# Fitting a nanobody to a terminase small subunit

A threonine sits at the heart of this site, a small polar residue on a helix face otherwise rich in leucine, alanine and methionine. It belongs to the terminase small subunit from Microbacteriaceae, and the binder was a 112-residue nanobody. Every structure and binding outcome here was predicted by computer, and none was measured.

Target sequence: MVARSVSVAAREGTTRELLEATRDRIAQAVEDEKTPARDLAALTKRLMETVREIEAIDAREAEAGNGEEVADGKFSAEAV

Starting nanobody: EVQLVESGGGLVQAGGSLRLSCVASGIGADTDYMAWYRQPPGNERDWVATIRRDTTAYADSVKGRFTVSRDNAKNTLYLQMNSLEPEDTATYYCWDLRKLIWGQGTLVTVSS

Predicted complex (target, then binder):
């Protein structure tokens, strides 16, 4: 079980950055006219999955932020 | 800022047809790189079709029954759904694959 802490927030921030880079590379491949039509199905499906994972991270961060809104500091995704 | 709005969903009998619309509006709106997804009740999103300018791809489950098209003058993406089956019941979403935005969805219910 992963406890809510600074290390959890940092790890999820790093994961989000990797997912965003992956999302951007997939979107570029979909846009590339040299990408074969047969690959569009797989790429579009991977793009959807990647976006869903980012959404899941955002949902966890929003829940953590809401749970920490009475904390001492200003809002910070890393601190939560 | 670009917004996508789906419409055309409703209740239809098995074997029937519906045409869904997705209107892209706002500065920079276009329909060059679009997809349709669907989310059956209580299940995860499924890819339905992709259109990249002149290139289309379809999920096997809808091939031959669904056709994606677009009207560039109206910035509108269409999904023609024929020979509908109860398993096609879902909320249907259009996605802009470059801008990574999607609409609120339109519900399609196919009754037996």
């Amino acid at each position: 079980m992963v406890a809510r802490s600074v290390s959890v927030a940092a790890r999820e921030g790093t994961t989000r950055e990797l997912l965003e880079a992956t999302r951007d590379r997939i979107a570029q491949a979909v846009e590339d006219e040299k990408t074969p039509a047969r690959d569009l199905a797989a790429l579009t499906k991977r793009l959807m999955e990647t976006v869903r994972e980012i959404e899941a991270i955002d949902a966890r961060e929003a829940e953590a932020g809401n749970g920490e809104e009475v904390a001492d500091g200003k809002f910070s995704a890393e601190a939560v | 800022e670009v917004q996508l709005v789906e419409s055309g969903g409703g209740l239809v009998q098995a074997g029937g047809s519906l045409r869904l619309s997705c209107v892209a509006s706002g500065i920079g709106a276009d329909t060059d790189y679009m997809a349709w997804y669907r989310q059956p009740p209580g299940n995860e999103r499924d890819w339905v079709a992709t259109i990249r300018r002149d290139t289309t791809a379809y999920a096997d489950s809808v091939k031959g029954r669904f056709t994606v098209s677009r009207d560039n003058a109206k910035n509108t993406l269409y999904l023609q759904m024929n020979s509908l089956e109860p398993e096609d019941t879902a909320t249907y979403y259009c996605w802009d694959l470059r801008k990574l935005i999607w609409g609120q969805g339109t519900l399609v219910t196919v009754s037996s």

Numbering runs sequentially along each chain and follows no antibody scheme. The threonine is the target's T44, which shares its helix with A37, L40, A41, L47, M48 and V51. Nearby, V30 and E31 end another helix and lead into an acidic loop containing D32 and E33. The starting nanobody met this surface with its three binding loops, CDR1 to CDR3, and with several framework residues.

## Candidate 1: Y to Q at position 33

Changing Y to Q at position 33, in CDR1, gave a poorer predicted binder than the starting design. The tyrosine had rested against the target's E31, and with glutamine no reliable binding pose emerged. A flexible amide may be a weak replacement for a broad, flat ring.

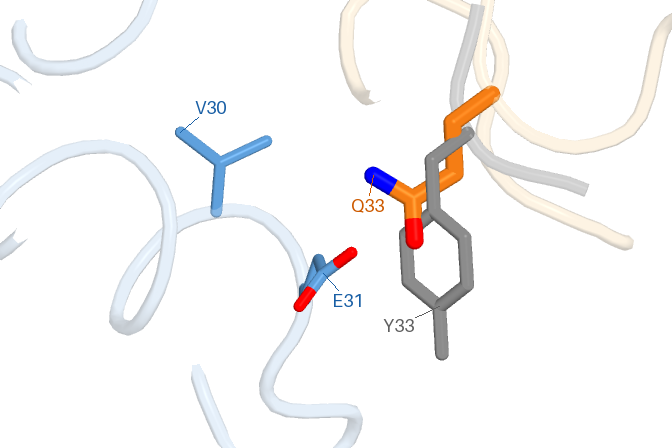
Y to Q at position 33 beside target V30 and E31, with the old side chain gray, the new one orange and target residues blue. These views use one predicted model apiece and draw its polar contacts as dashes; only those that persist from model to model count as bonds in the text.

## Candidate 2: T to V at position 31 and D to E at position 54

Pairing T to V at position 31 with D to E at position 54 left predicted binding about the same. Neither position, in CDR1 and CDR2 respectively, made steady contact with the target before or after, which probably explains the indifference. The starting design stayed in place.

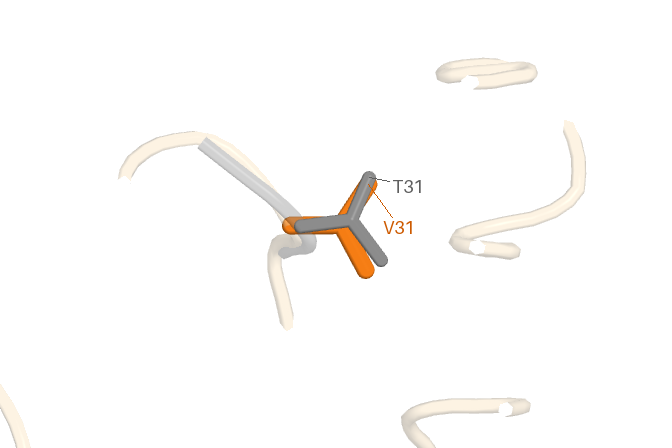
T to V at position 31, with no target residue near enough to draw.

## Candidate 3: R to I at position 52

With R to I at position 52, the nanobody was predicted to bind worse. This CDR2 arginine had hydrogen-bonded to the backbone of target D32 and T35 while lying against E33 and L40. The isoleucine variant had no dependable pose, perhaps because a wholly nonpolar side chain fits poorly beside that polar loop.

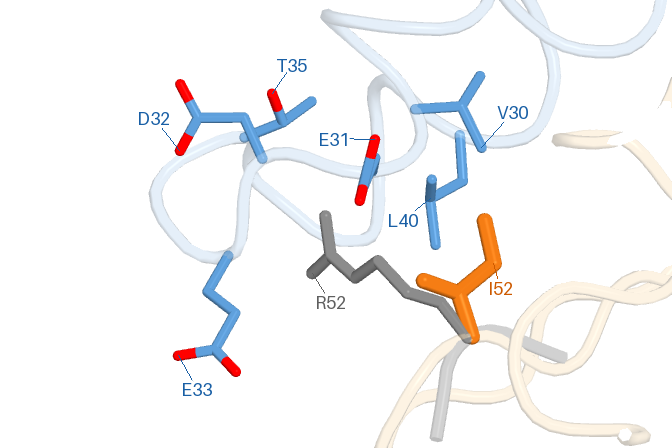
R to I at position 52, overlaid on the earlier pose, with target V30, E31, D32, E33, T35 and L40.

## Candidate 4: R to Y at position 98

The substitution of R to Y at position 98, in CDR3, was expected to reduce affinity. Arginine had packed against the target's E31 and formed a salt bridge with it. Tyrosine has no positive charge to offer the glutamate, a likely reason the complex could no longer be modelled with confidence.

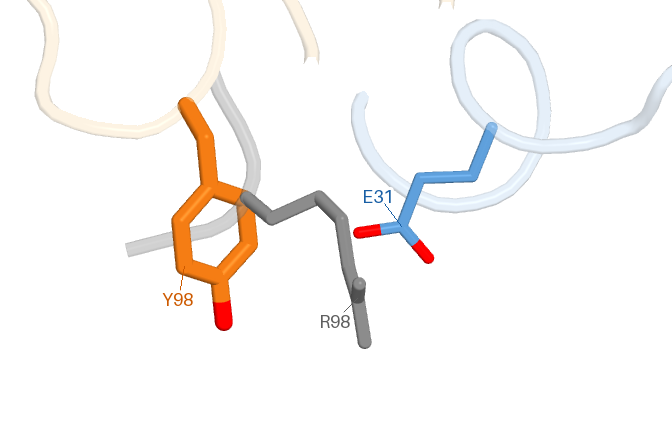
R to Y at position 98, next to target E31.

## Candidate 5: T to I at position 50

T to I at position 50 scored below the starting design. The nanobody's threonine, in CDR2, had made a hydrogen bond to the target's T44. Isoleucine keeps the branched shape but adds bulk and lacks the hydroxyl, and it yielded no convincing pose.

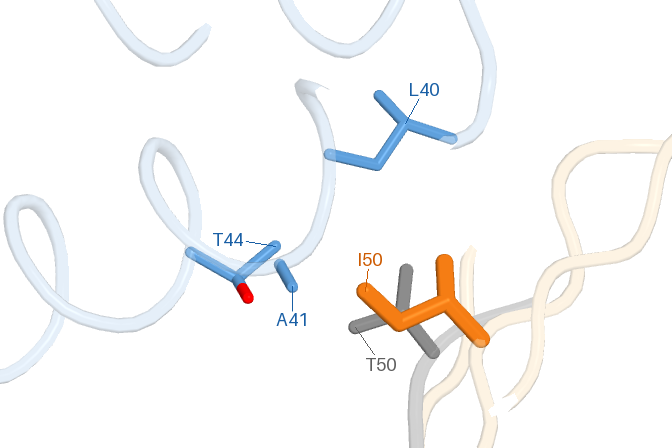
T to I at position 50, facing target L40, A41 and T44.

## Candidate 6: T to A at position 55 and T to I at position 56

Together, T to A at position 55 and T to I at position 56 made a far better predicted binder, which became the best design so far. In CDR2, T55 had pressed against target A37 and L40, whereas alanine only brushed them. Position 56 went from no steady contact to grazing A37.

Contacts also shifted elsewhere. The nanobody's R52 gained a hydrogen bond to the backbone of target V30 and packing against E31. Its W95 traded target V51 for L47, and its R45 lost a salt bridge to target E55. A smaller residue at 55 may have let the nanobody settle differently, but this candidate could not separate the two substitutions.

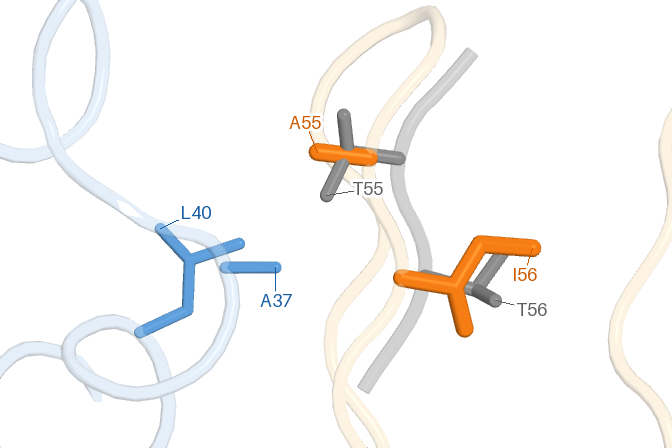
T to A at position 55 and T to I at position 56, with target A37 and L40.

## Candidate 7: R to Y at position 52

R to Y at position 52 scored far below the best design so far. Arginine had been hydrogen-bonding to the backbone of target V30, D32 and T35, and tyrosine left the nanobody without a trustworthy pose. A large, rigid ring may be hard to accommodate against this loop.

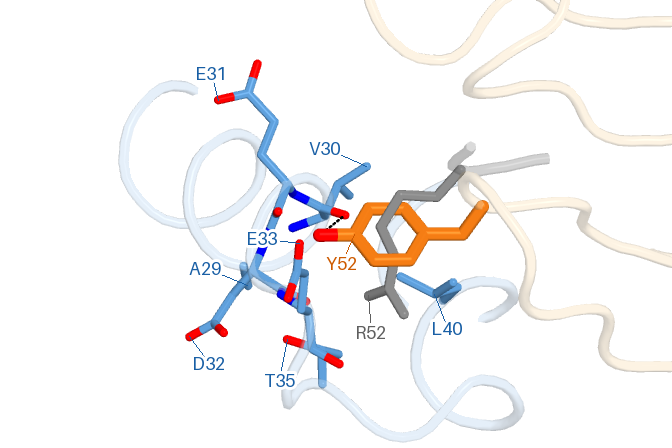
R to Y at position 52, near the target stretch from A29 to E33, plus T35 and L40.

## Candidate 8: T to P at position 50

Changing T to P at position 50 was expected to reduce affinity sharply. The threonine had both touched target L40 and hydrogen-bonded to T44, and no credible pose survived its replacement. Proline cannot make that bond and may also distort the strand leading into CDR2.

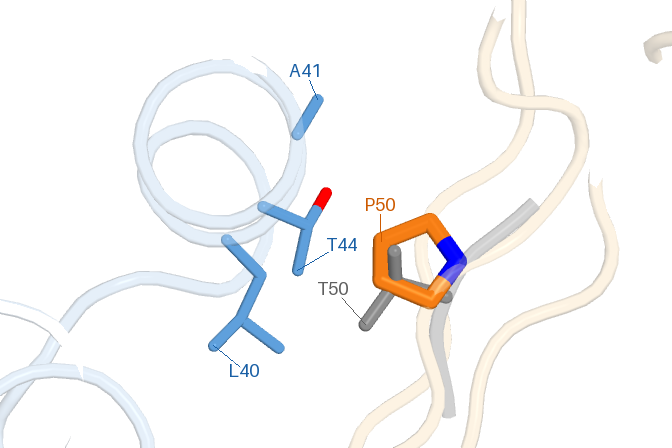
T to P at position 50, shown with target L40, A41 and T44.

## Candidate 9: A to I at position 55

The variant with A to I at position 55 was predicted to bind far worse. Despite its size, isoleucine skimmed target A37 and L40 just as alanine had. The losses came elsewhere, as the nanobody's Y37, L97 and W102 stopped packing against target T44, L47 and M48, respectively. Extra bulk at 55 may have nudged the whole nanobody out of its close fit.

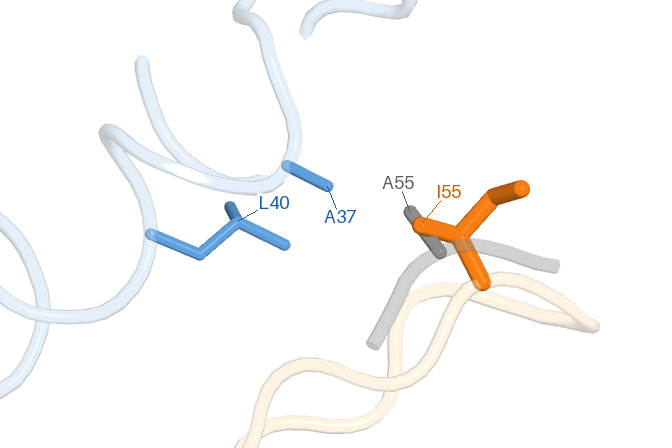
A to I at position 55, alongside target A37 and L40.

## Candidate 10: I to V at position 56

I to V at position 56 scored about level with the best design so far. Both side chains made only glancing contact with target A37, so the extra carbon of isoleucine seemed to matter little. Isoleucine was retained.

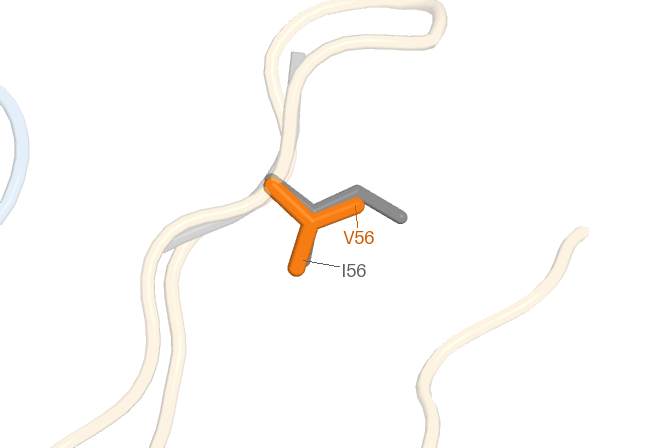
I to V at position 56, with no target residue close enough to appear.

## Candidate 11: L to M at position 97

L to M at position 97 was expected to enhance affinity, and this became the best design so far. In the preceding design, this CDR3 leucine had packed only against target L47. Methionine kept that contact and also reached V30 and T44. Its long, unbranched side chain seems well suited to spanning the nonpolar surface between the two helices.

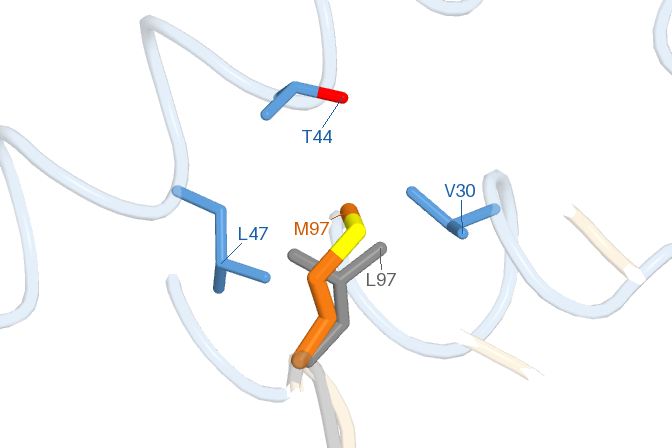
L to M at position 97, among target V30, T44 and L47.

## Candidate 12: T to I at position 50

Tried on the updated design, T to I at position 50 produced a far poorer predicted binder. Threonine had still been touching target L40 and hydrogen-bonding to T44, and isoleucine again gave no reliable pose. The changes accumulated elsewhere had apparently not made that hydroxyl dispensable.

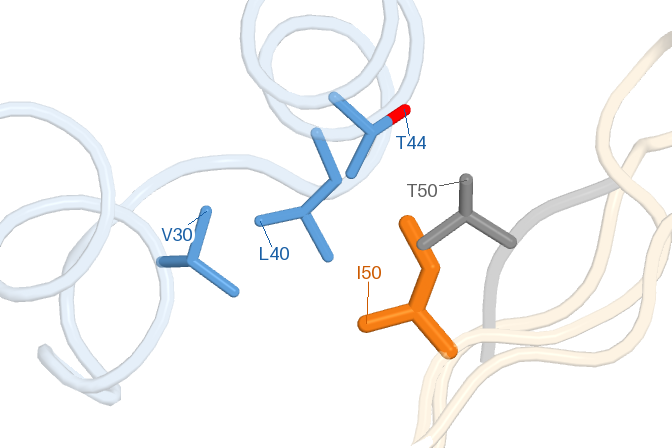
T to I at position 50, with target V30, L40 and T44.

## Candidate 13: T to Q at position 50 and R to G at position 98

Combining T to Q at position 50 with R to G at position 98 scored far below the best design so far. The nanobody could not be placed confidently without the residues that had hydrogen-bonded to target T44 and formed the salt bridge to E31. Glutamine is polar but may be too long for the spot, while glycine has no side chain at all. Either could have been responsible.

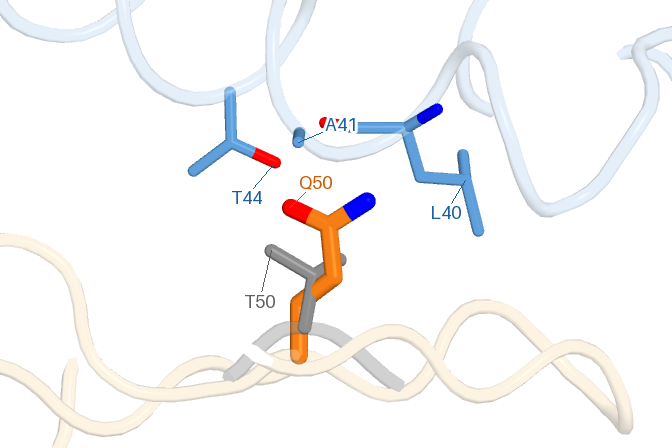
T to Q at position 50, superimposed on the earlier pose, with target L40, A41 and T44.

## Candidate 14: M to I at position 97 and K to R at position 99

With M to I at position 97 and K to R at position 99, the nanobody was predicted to bind much worse. Isoleucine still reached target V30 and L47 but lost methionine's contact with T44. Position 99, also in CDR3, had no steady target contact as either residue. That makes the shorter, branched side chain at 97 the likelier cause, though it was not tested alone.

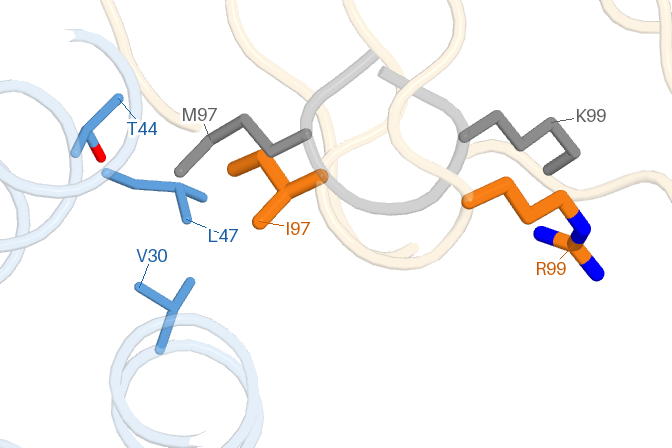
M to I at position 97 and K to R at position 99, with target V30, T44 and L47.

## Candidate 15: R to T at position 52

R to T at position 52 scored above the best design so far and replaced it. Threonine gave up arginine's hydrogen bonds to the backbone of target V30, D32 and T35, along with its packing on V30 and E31, keeping only the contact with L40. Meanwhile, the nanobody's Y33 picked up target V30, and its D54 came to rest against E33 despite their like charges.

Those backbone bonds were evidently not essential in this design. A small polar residue may let its neighbors approach the target while tolerating the polar surroundings better than isoleucine or tyrosine, although the contacts alone do not fully explain the gain.

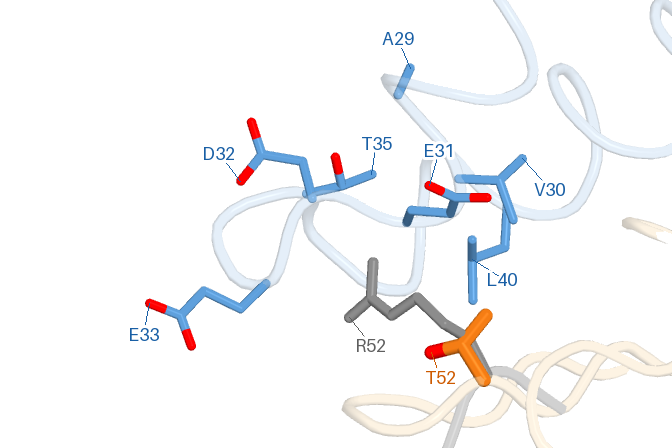
R to T at position 52, near the target stretch from A29 to E33, plus T35 and L40.

## Candidate 16: T to V at position 52 and I to L at position 56

The pair T to V at position 52 and I to L at position 56 was expected to reduce affinity greatly. T52 had packed against target L40, I56 had lightly touched A37 and L40, and the variant had no dependable pose. Valine is nearly threonine's shape without the hydroxyl, which hints that polarity matters at 52, but leucine at 56 could share the blame.

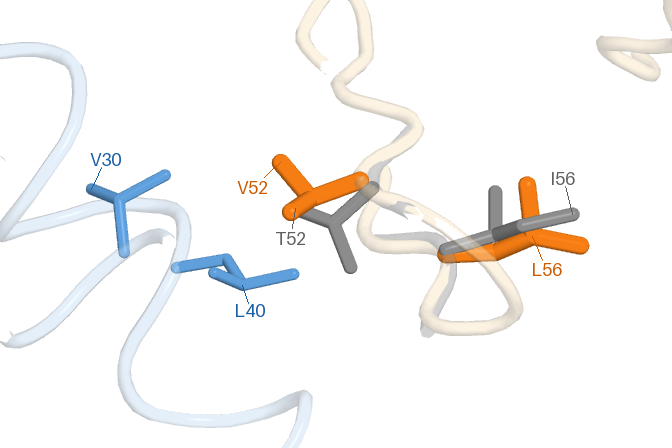
T to V at position 52 and I to L at position 56, laid over the earlier pose, with target V30 and L40.

## Candidate 17: D to N at position 54

D to N at position 54 made no real difference to predicted affinity. Asparagine kept the packing against target E33 and removed the pairing of two negative charges. That repulsion may have cost little, perhaps because water screens it at the edge of the interface. The aspartate stayed.

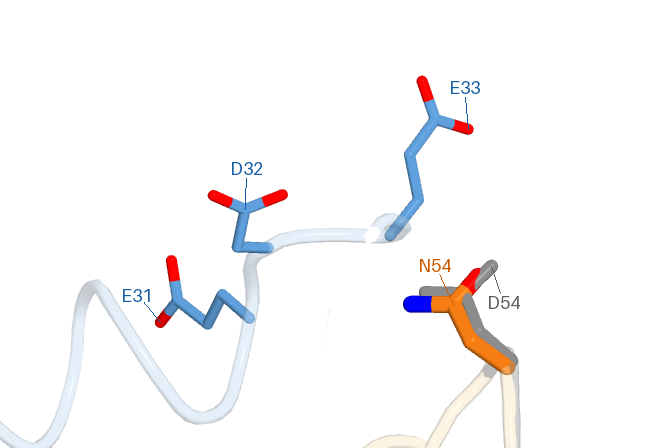
D to N at position 54, beside target E31, D32 and E33.

## Candidate 18: W to Y at position 95

Changing W to Y at position 95 gave a much poorer predicted binder. This CDR3 tryptophan had lain across target T44, L47 and M48, and with tyrosine no convincing pose was found. The smaller, more polar ring probably could not cover the same hydrophobic patch.

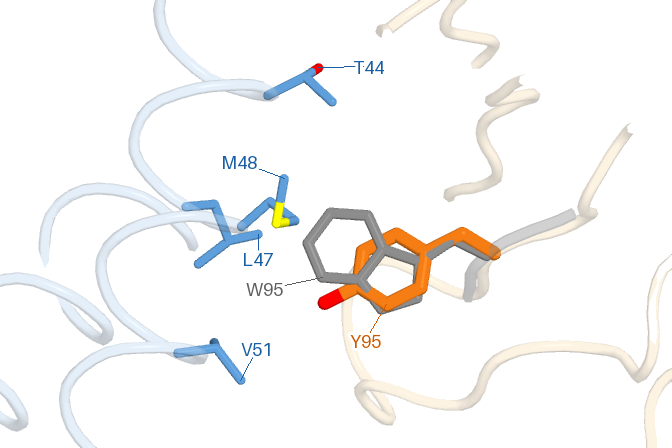
W to Y at position 95, overlaid on the earlier pose, with target T44, L47, M48 and V51.

## Candidate 19: A to S at position 55 and M to L at position 97

A to S at position 55 with M to L at position 97 scored far below the best design so far. Serine packed against target A37 as alanine had, but leucine lost V30 and T44 and held only L47. The nanobody's Y37 gained a hydrogen bond to the backbone of target T44, and its L100 gained contacts with R23 and L47, apparently without compensating. The result fits the earlier preference for methionine, though serine may also have contributed.

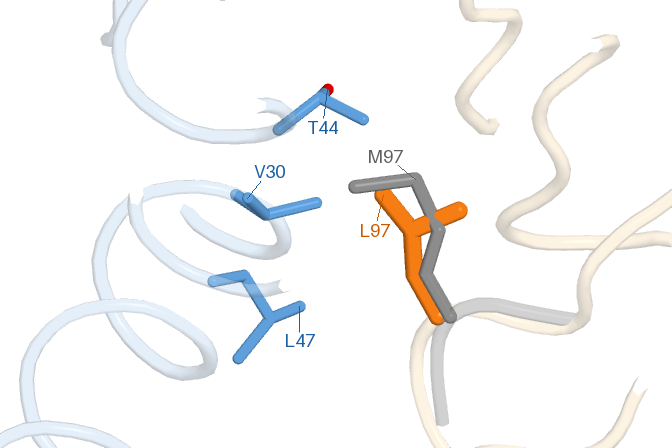
M to L at position 97, among target V30, T44 and L47.

## What this target wants from a binder

The best design overall was candidate 15, a far better predicted binder than the starting nanobody, with a confidently modelled interface. It carried R to T at position 52, T to A at position 55, T to I at position 56 and L to M at position 97.

Final nanobody: EVQLVESGGGLVQAGGSLRLSCVASGIGADTDYMAWYRQPPGNERDWVATITRDAIAYADSVKGRFTVSRDNAKNTLYLQMNSLEPEDTATYYCWDMRKLIWGQGTLVTVSS

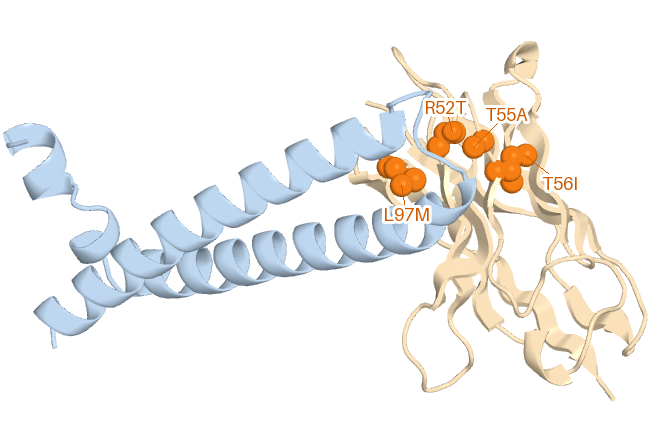
The final complex, with the target pale blue, the nanobody pale orange and the side chains that differ from the start as orange spheres.

The predictions favor a hydrophobic cover around the target's T44, with a small hydrogen-bonding partner for the threonine itself. The nanobody's T50 supplied that bond, W95 covered target T44, L47 and M48, and the flexible M97 reached from T44 and L47 across to V30. Framework residues Y37, W47 and W102 extended the cover along the helix, though they were never varied. At the target's E31, the predictions favor an aromatic ring at binder position 33 and a positive charge at 98.

Near target A37 and L40, the modelled preference was for compact side chains, with threonine at binder position 52 and alanine at 55. Position 54 accepted conservative changes, and 56 took isoleucine or valine about equally well. The predictions argue against losing the hydroxyl at 50, placing large hydrophobic residues at 52 or 55, shrinking the ring at 95, or using a branched side chain at 97.